# Designing a nanobody against a YCII-related protein

A tryptophan on a β-strand marks this site on a YCII-related domain-containing protein from Chlorellaceae, with acidic side chains, helices and a loop around it. The binder is a nanobody (VHH). All structures and outcomes here are computed predictions, and none comes from an assay.

Target sequence, possibly one domain of the protein: MQASAASGNTYHVLQYKFVPDMETKRAPVRQAHLDYLKNLADEKKLAMGGALVEPLDSSLLIFRNISKEEVEKIAVEDPYTKGDLVAEWTVRRYMRVVGDAE

Starting nanobody: QVQLVESGGGLVQAGGSLRLSCAASGYAELFRYLGWFRQAPGKEREGVAAMRSKDGSTLYADSVKGRFTISRDKGKNTVYLQMDSLKPEDTATYYCAALGGILSRRTAQHWGQGTQVTVSS

The predicted pose of the binder on its target:
């Protein structure tokens, strides 16, 4: 029996760990990064994205209804990653238990 | 999709050598590092060696430095681990991995199935 394609959302979390002094170093590429994320949100792929602050050292991006492989490609093509501002990144499947994440 | 297939494991006497191969396919070259991990029975999987995809620079665990060498073919689709001067404590399952960062289990996004290396005394 095949599973229905109409089942609920699937999620993956992309986590970045930034390089030191990220707030200064991101300046020349920050707008490109924000535009990149905005396009992904407009495509309904990025459900929530943001950075951890105090200090600014990491980011958590929640994607829905796209594969781990697609999120990995999104990570490697991010202006922040291409600009060598991301020291490490990981993608993991995420089970949403509560909360409104469109 | 990324696939990583290890080969070259086996039984070898202490002091001997083995060469492991990892055939990578899909978009594996987009990852920052391709590398080798190992796991002995009852122990956590630990990093052994890694090669940065961009420039071929290498990282090694202290326990294998000077004895193991990571390399790749000119096509960049196969990564090798030359293991010389093998010791019984090198006995483990060796895994190839595609990494989003430093040589750490946490940053490994894809793993191969593993190949067994057994070093007899």
């Amino acid at each position: 029996m095949q599973a229905s394609a109409a089942s609920g959302n699937t999620y993956h979390v992309l986590q970045y760990k930034f390089v030191p002094d990220m707030e200064t170093k991101r300046a020349p590429v920050r707008q490109a990064h924000l535009d990149y994320l905005k396009n992904l949100a407009d495509e309904k792929k990025l459900a929530m994205g943001g950075a951890l602050v105090e200090p600014l050292d990491s980011s958590l991006l929640i994607f829905r209804n796209i594969s781990k492989e697609e999120v990995e490609k999104i990570a490697v093509e991010d202006p922040y990653t291409k600009g060598d501002l991301v020291a490490e990144w990981t993608v993991r499947r995420y089970m949403r238990v509560v909360g409104d994440a469109e | 999709q990324v696939q990583l297939v290890e080969s070259g494991g086996g039984l070898v006497q202490a002091g001997g050598s083995l060469r492991l191969s990892c055939a990578a396919s899909g978009y594996a070259e987009l990852f920052r590092y391709l590398g080798w991990f190992r796991q002995a029975p009852g122990k956590e999987r630990e990093g052994v060696a890694a090669m940065r995809s961009k420039d071929g620079s290498t990282l090694y665990a202290d326990s294998v430095k000077g004895r193991f060498t990571i390399s790749r073919d000119k096509g960049k689709n196969t990564v090798y681990l030359q293991m010389d001067s093998l010791k019984p404590e090198d006995t483990a399952t060796y895994y190839c991995a595609a990494l989003g960062g430093i040589l750490s289990r946490r940053t490994a996004q894809h793993w191969g199935q593993g190949t067994q290396v057994t070093v007899s005394s």

Numbering is sequential along each chain, with no antibody scheme. Residues named from K68 through V91, including that tryptophan, W89, belong to the target, and all others to the nanobody. Initially, CDR1 lies against the target's helix at E69 to V76, CDR2 reaches loop residue D84, and CDR3 follows the strand from E88 to V91. Each round mutates the incumbent, the best design so far, and is judged against it.

## Round 1: G101->D

Q: G101 in CDR3 only grazes the target's A87 and E88. What does an aspartate do here?

A: Predicted binding is greatly reduced, and the nanobody cannot be placed with confidence. The new carboxylate may repel E88, or the loop may need glycine's flexibility. The starting design stays.

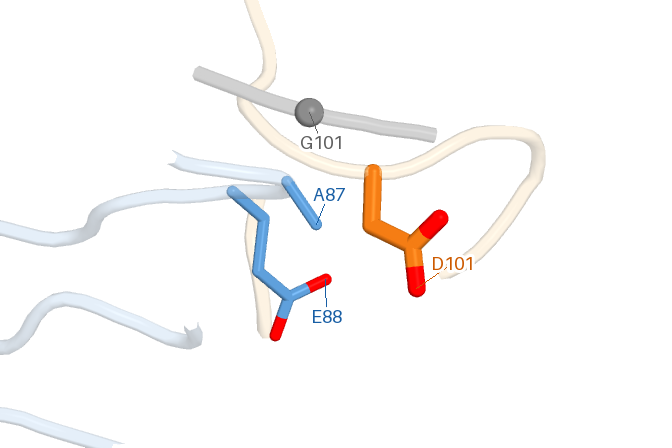
G101->D near target A87 and E88, with the old side chain in gray, the new in orange and target residues in blue. Here and below, any dashes link polar atoms that lie close in one sampled model; a bond that most other predictions lack is treated as absent in the text.

## Round 2: Y27->I

Q: Y27 in CDR1 rests on the target's E69, E72 and K73 and hydrogen-bonds to E72. How does isoleucine compare?

A: It is expected to enhance affinity, and this design becomes the incumbent. I27 lies against the same helix residues without the hydrogen bond, so a compact aliphatic group may suit the carbon stems of these charged side chains better. Elsewhere, the binder's V2 meets E69, and its R32 gains a salt bridge to D84 while losing a hydrogen bond to the A87 backbone.

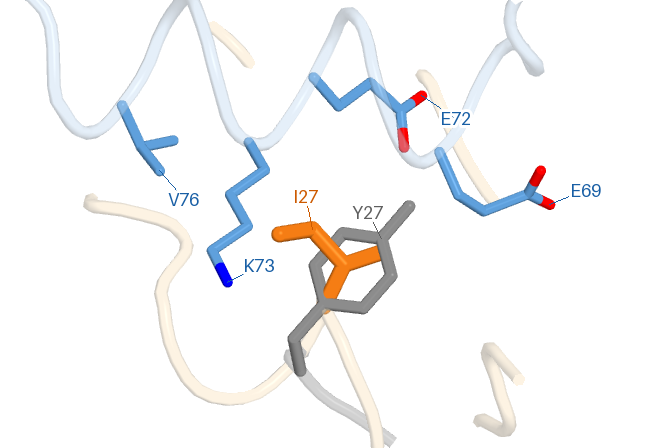
Y27->I with target E69, E72, K73 and V76.

## Round 3: G100->A

Q: G100 in CDR3 forms a backbone-to-backbone hydrogen bond with the target's W89. What follows from adding a methyl group?

A: Predicted affinity is far lower, and no reliable binding arrangement emerges. Such close backbone pairing probably leaves no room for a side chain, or requires angles that favor glycine. G100 is kept.

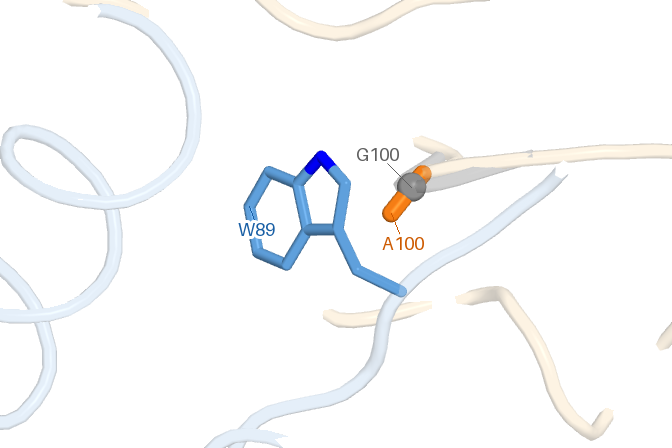
G100->A beside target W89.

## Round 4: R106->Q

Q: R106 in CDR3 makes a salt bridge with the target's E88. What happens with neutral glutamine?

A: The variant is expected to be a weaker binder and is dropped. Q106 merely brushes T90, and V2 loses its contact with E69. Glutamine is polar but cannot offset the charge of E88, which likely explains the loss.

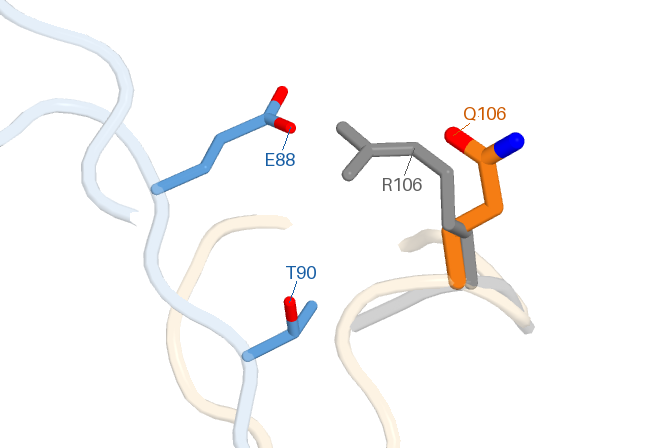
R106->Q with target E88 and T90.

## Round 5: F31->L

Q: F31 in CDR1 sits against the target's E72 and W89, spanning helix and strand. How does leucine fare?

A: Predicted binding is reduced, so F31 stays. L31 makes no lasting contact. The binder's L30 now meets E72 and W89 and its E29 meets V76, while V2 and I27 lose touch with E69. The loop appears to rearrange around a space that the flat phenyl ring fills better.

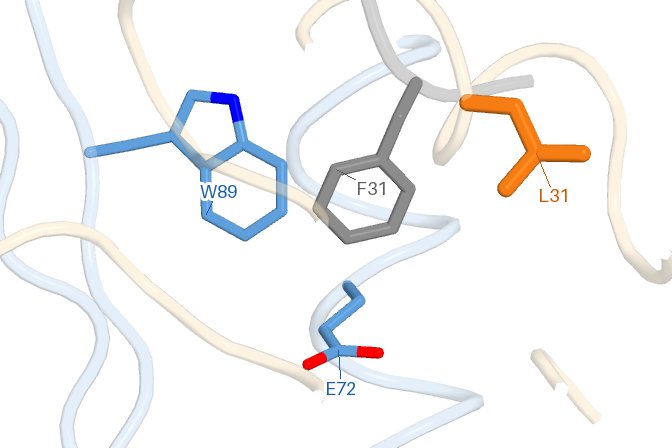
F31->L with target E72 and W89.

## Round 6: I27->P

Q: I27 lies along the target's E69, E72 and K73. What is the effect of proline?

A: It is expected to reduce affinity sharply, and the model finds no convincing complex. Proline restricts the backbone and lacks an amide hydrogen, so it may distort CDR1. Isoleucine remains.

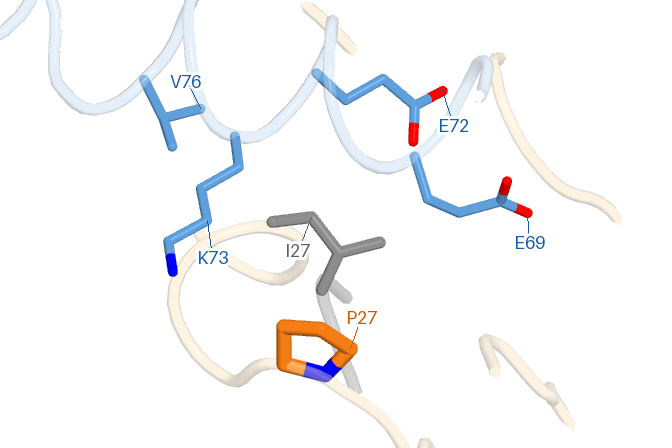
I27->P with target E69, E72, K73 and V76.

## Round 7: R32->I + Q109->T

Q: R32 in CDR1 pairs with the target's D84 and hydrogen-bonds to the V86 backbone. Q109 in CDR3 rests on W89 and T90, hydrogen-bonds to the V91 backbone, and bonds to K68 through its own backbone. What if both change?

A: Predicted affinity is lower, and the pair is not adopted. I32 lies against V86 and W89, while T109 gives up glutamine's contacts to touch and hydrogen-bond with E72. The binder's K54 gains a hydrogen bond to the K82 backbone, but V2 and I27 leave E69. This round alone cannot assign the loss to either mutation.

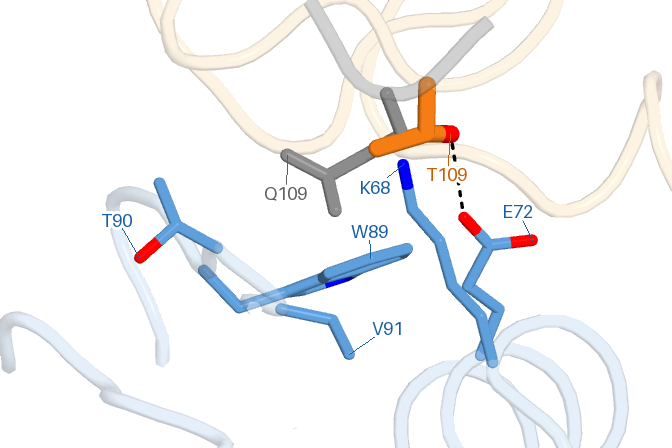
Q109->T with target K68, E72, W89, T90 and V91.

## Round 8: F31->W

Q: F31 contacts the target's E72 and W89. What does a larger aromatic ring do?

A: This design is expected to be a much weaker binder, with no dependable placement on the target. The indole is probably too bulky for the space between helix and strand. The incumbent stands.

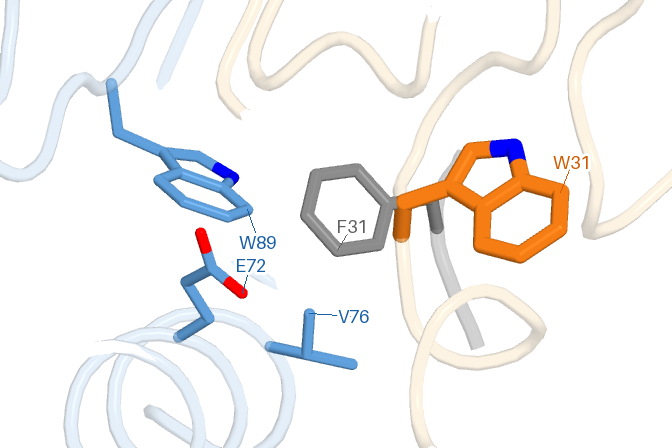
F31->W with target E72, V76 and W89.

## Round 9: R32->K + I102->V

Q: R32 engages the target's D84 and the V86 backbone, while I102 in CDR3 now just skims E88. What comes of two conservative mutations?

A: Predicted binding is essentially unchanged, and neither is carried forward. K32 keeps the D84 salt bridge but not the V86 hydrogen bond, and V102 lightly touches A87 and E88. Unless the effects cancel, that hydrogen bond and the extra carbon of I102 seem to matter little.

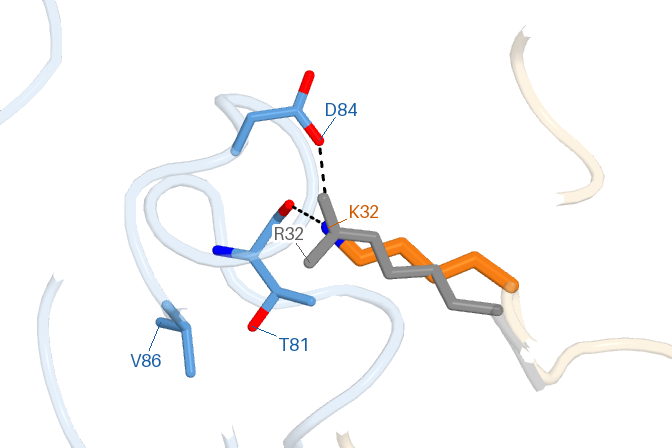
R32->K with target T81, D84 and V86.

## Round 10: F31->Y

Q: The F31 ring lies against the target's E72 and W89. What happens when it gains a hydroxyl?

A: Predicted affinity falls steeply, and the position of the nanobody becomes uncertain. The hydroxyl may clash or be buried without a partner. With leucine and tryptophan also faring worse, the space seems closely matched to phenylalanine, which stays.

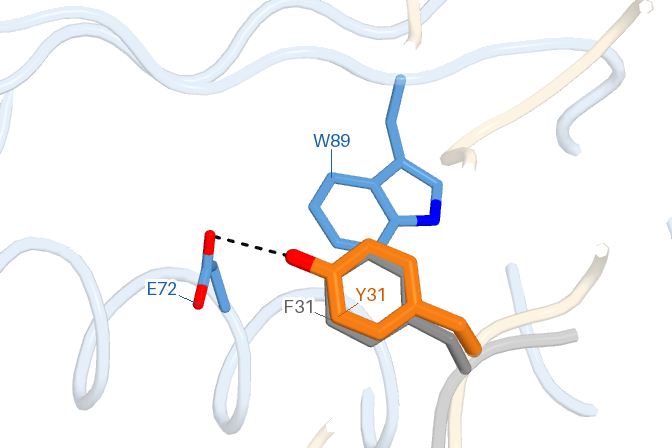
F31->Y with target E72 and W89.

## Round 11: R32->I

Q: R32 still holds the target's D84 and the V86 backbone. What does isoleucine do on its own?

A: Predicted binding is improved, giving a new incumbent with I27 and I32. I32 trades the polar contacts for packing against W89. The V2 backbone gains a hydrogen bond to E69, which I27 no longer touches. Covering the tryptophan with a nonpolar group is plausibly worth more than the salt bridge. The result also points to Q109->T as the cause of the loss in round 7.

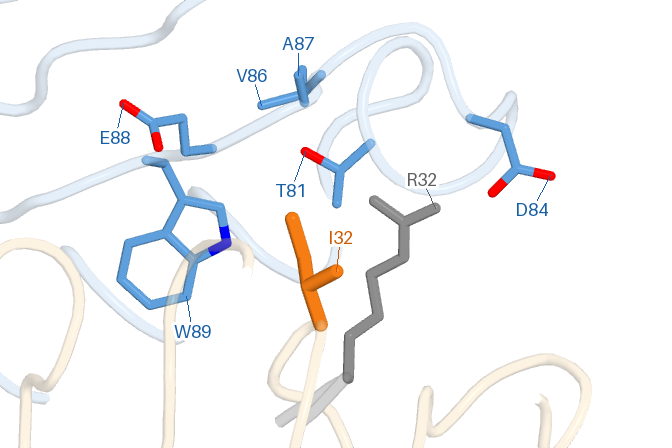
R32->I with target T81, D84, V86, A87, E88 and W89.

## Round 12: R52->H + Q109->L

Q: R52 in CDR2 forms a salt bridge with the target's D84, and Q109 links K68, W89, T90 and V91. How do histidine and leucine fare together?

A: They are expected to reduce affinity greatly, and no trustworthy complex is found. Histidine is shorter than arginine and mostly neutral, and leucine's side chain cannot hydrogen-bond to V91. Either could be responsible, and both are discarded.

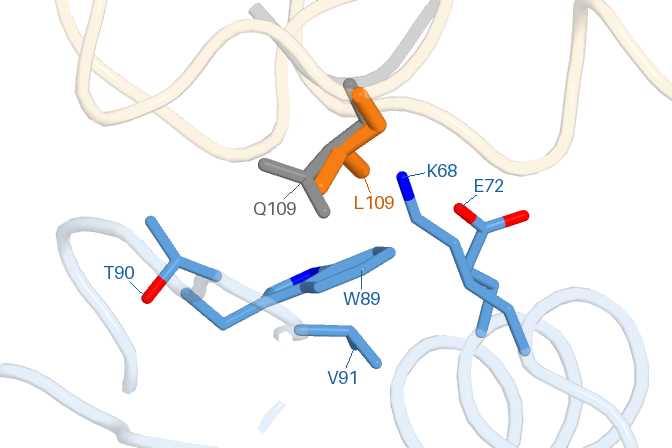
Q109->L with target K68, E72, W89, T90 and V91.

## Round 13: R105->L

Q: R105 in CDR3 has no persistent contact with the target. What does leucine change?

A: Predicted affinity is about the same, so the incumbent holds. L105 also stays clear of the target, though the backbone of the binder's Q1 picks up a hydrogen bond to E69. Unlike its neighbor R106, this arginine seems to contribute little.

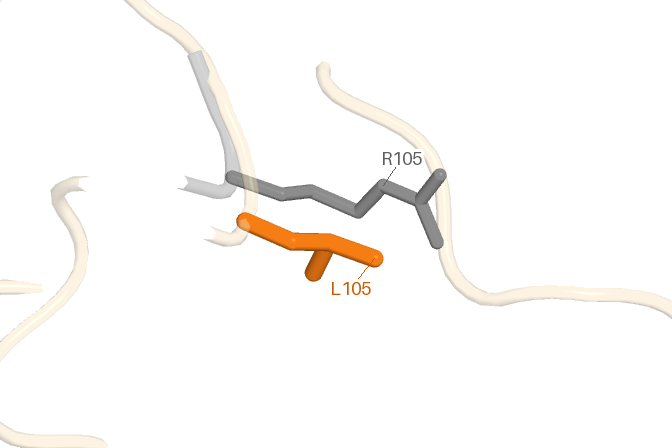
R105->L, with no target residue near enough to be drawn.

## Round 14: Y33->S + S53->T

Q: Neither Y33 in CDR1 nor S53 in CDR2 touches the target consistently. What results from mutating both?

A: The design is expected to be a much stronger binder and takes over as incumbent. Neither new residue makes steady contact, and the only addition is the binder's T107 resting on T90, so the contacts do not explain a gain this large. The loops may be better shaped for binding, but neither mutation can be credited separately.

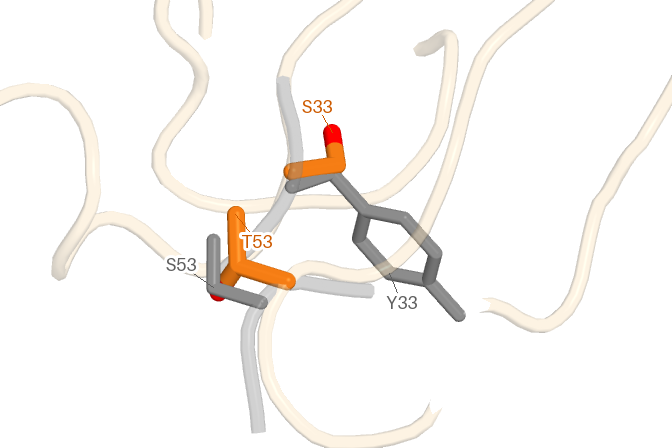
Y33->S + S53->T, with no target residue near enough to be drawn.

## Round 15: S104->R + Q109->N

Q: S104 in CDR3 grazes the target's E88, while Q109 bonds to K68 and V91 and lies on W89 and T90. What do arginine and asparagine bring?

A: Predicted binding is much reduced, and the pair is rejected. R104 forms a salt bridge with E88, but R106 and T107 lose their contacts there, and V2 loses its hydrogen bond to E69. N109 keeps only the backbone bond to K68. Asparagine may be too short to reach the strand, and R104 may simply displace R106, though the effects cannot be separated.

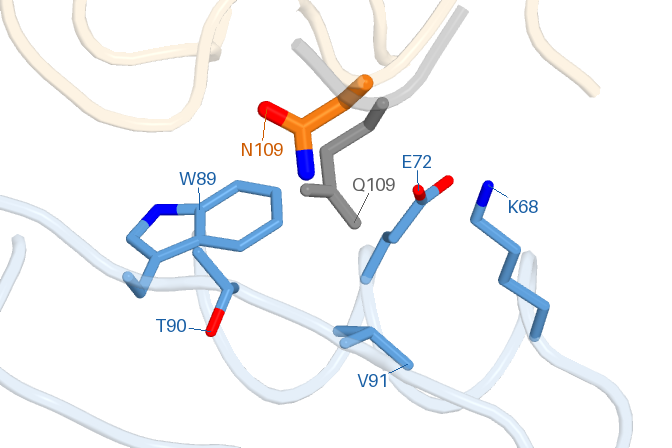
Q109->N with target K68, E72, W89, T90 and V91.

## Round 16: I27->Y + R106->S

Q: I27 now contacts the target's E72 and K73, and R106 pairs with E88. What happens with tyrosine restored and arginine shortened to serine?

A: Predicted affinity is lower, leaving the incumbent in place. Y27 keeps the packing and adds hydrogen bonds to E72 and the E69 backbone, but S106 only brushes T90. V2 loses its hydrogen bond to E69, and the binder's H110 its packing there. Rounds 2 and 4 suggest that both mutations may contribute.

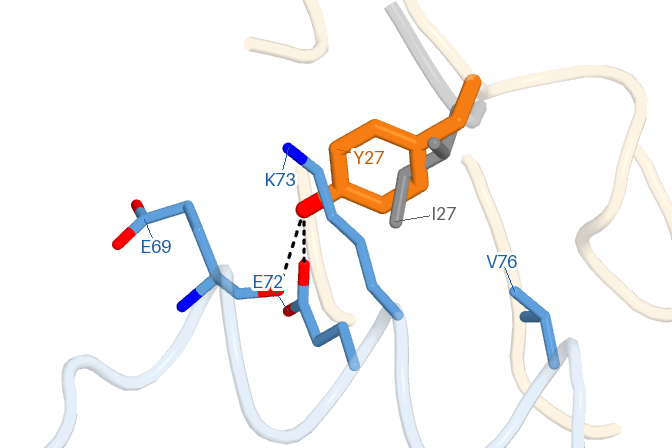
I27->Y with target E69, E72, K73 and V76.

## Round 17: Q109->F

Q: Q109 lies over the target's W89 and T90 and hydrogen-bonds with K68 and V91. How does an aromatic ring do here?

A: It is expected to reduce affinity severely, and the nanobody has no well-defined placement. Phenylalanine is bulkier and offers the V91 backbone no polar partner, which probably outweighs any packing on W89. Q109 stays.

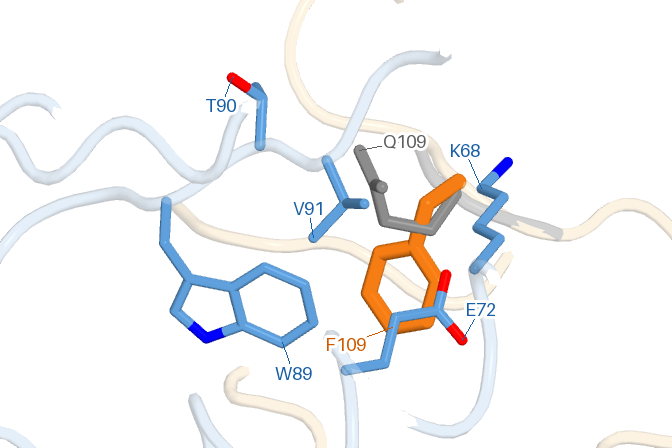
Q109->F laid onto the incumbent's pose, with target K68, E72, W89, T90 and V91.

## Round 18: Q109->K

Q: Glutamine 109 combines packing on the target's W89 and T90 with hydrogen bonds to K68 and V91. What about lysine, also long and polar?

A: This variant is expected to be a far weaker binder and is set aside. K109 keeps the packing but neither hydrogen bond, while T107 leaves T90 and H110 leaves E69. Taken with the other replacements, this suggests that the position needs both glutamine's reach and its neutral amide.

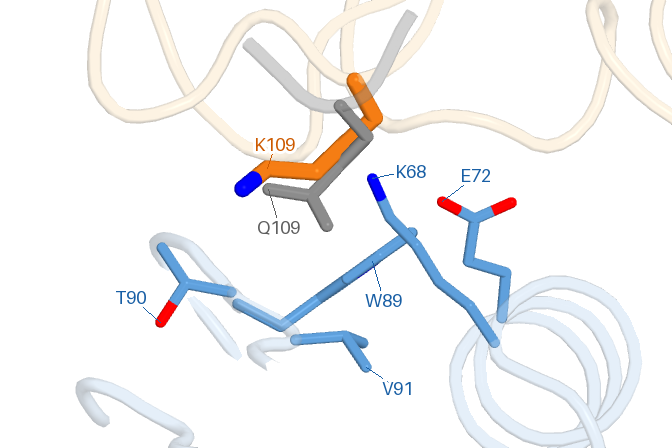
Q109->K with target K68, E72, W89, T90 and V91.

## The final design

The best design comes from round 14 and carries Y27->I + R32->I + Y33->S + S53->T. Its predicted affinity is far higher than that of the start, and its interface is modelled with confidence.

Final nanobody: QVQLVESGGGLVQAGGSLRLSCAASGIAELFISLGWFRQAPGKEREGVAAMRTKDGSTLYADSVKGRFTISRDKGKNTVYLQMDSLKPEDTATYYCAALGGILSRRTAQHWGQGTQVTVSS

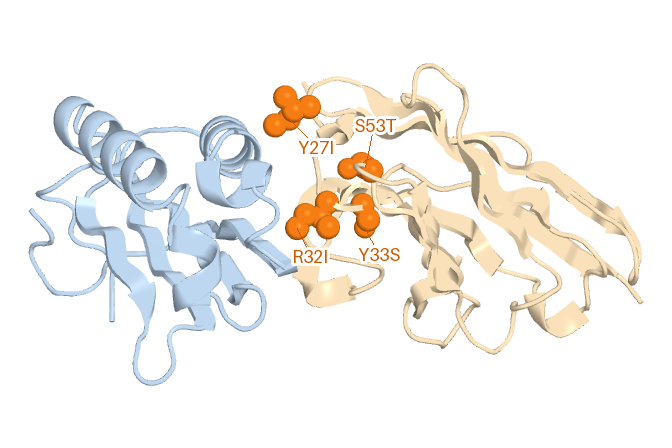
The whole final complex, with the target in pale blue, the binder in pale orange and side chains that differ from the start as orange spheres.

## What this target wants from a binder

The predictions favor a close fit around the target's W89: phenylalanine at binder position 31, isoleucine at 32, glycine at 100 for backbone pairing, and glutamine at 109 to reach the V91 backbone. Along the helix they favor isoleucine at 27, with V2, L30 and H110 adding contacts that are not tested by mutation.

At the acidic edges, the modelled interface pairs R106 with the target's E88, and R52 and K54 with D84, although only R106 is tested alone. Away from the interface, S33 and T53 are favored as a pair.

The predictions argue against a smaller, larger or hydroxylated side chain at 31, proline at 27, alanine at 100, aspartate at 101, loss of the charge at 106, and every replacement tried at 109. A new salt bridge or hydrogen bond does not guarantee better predicted binding, and at 27 and 32 nonpolar packing is preferred.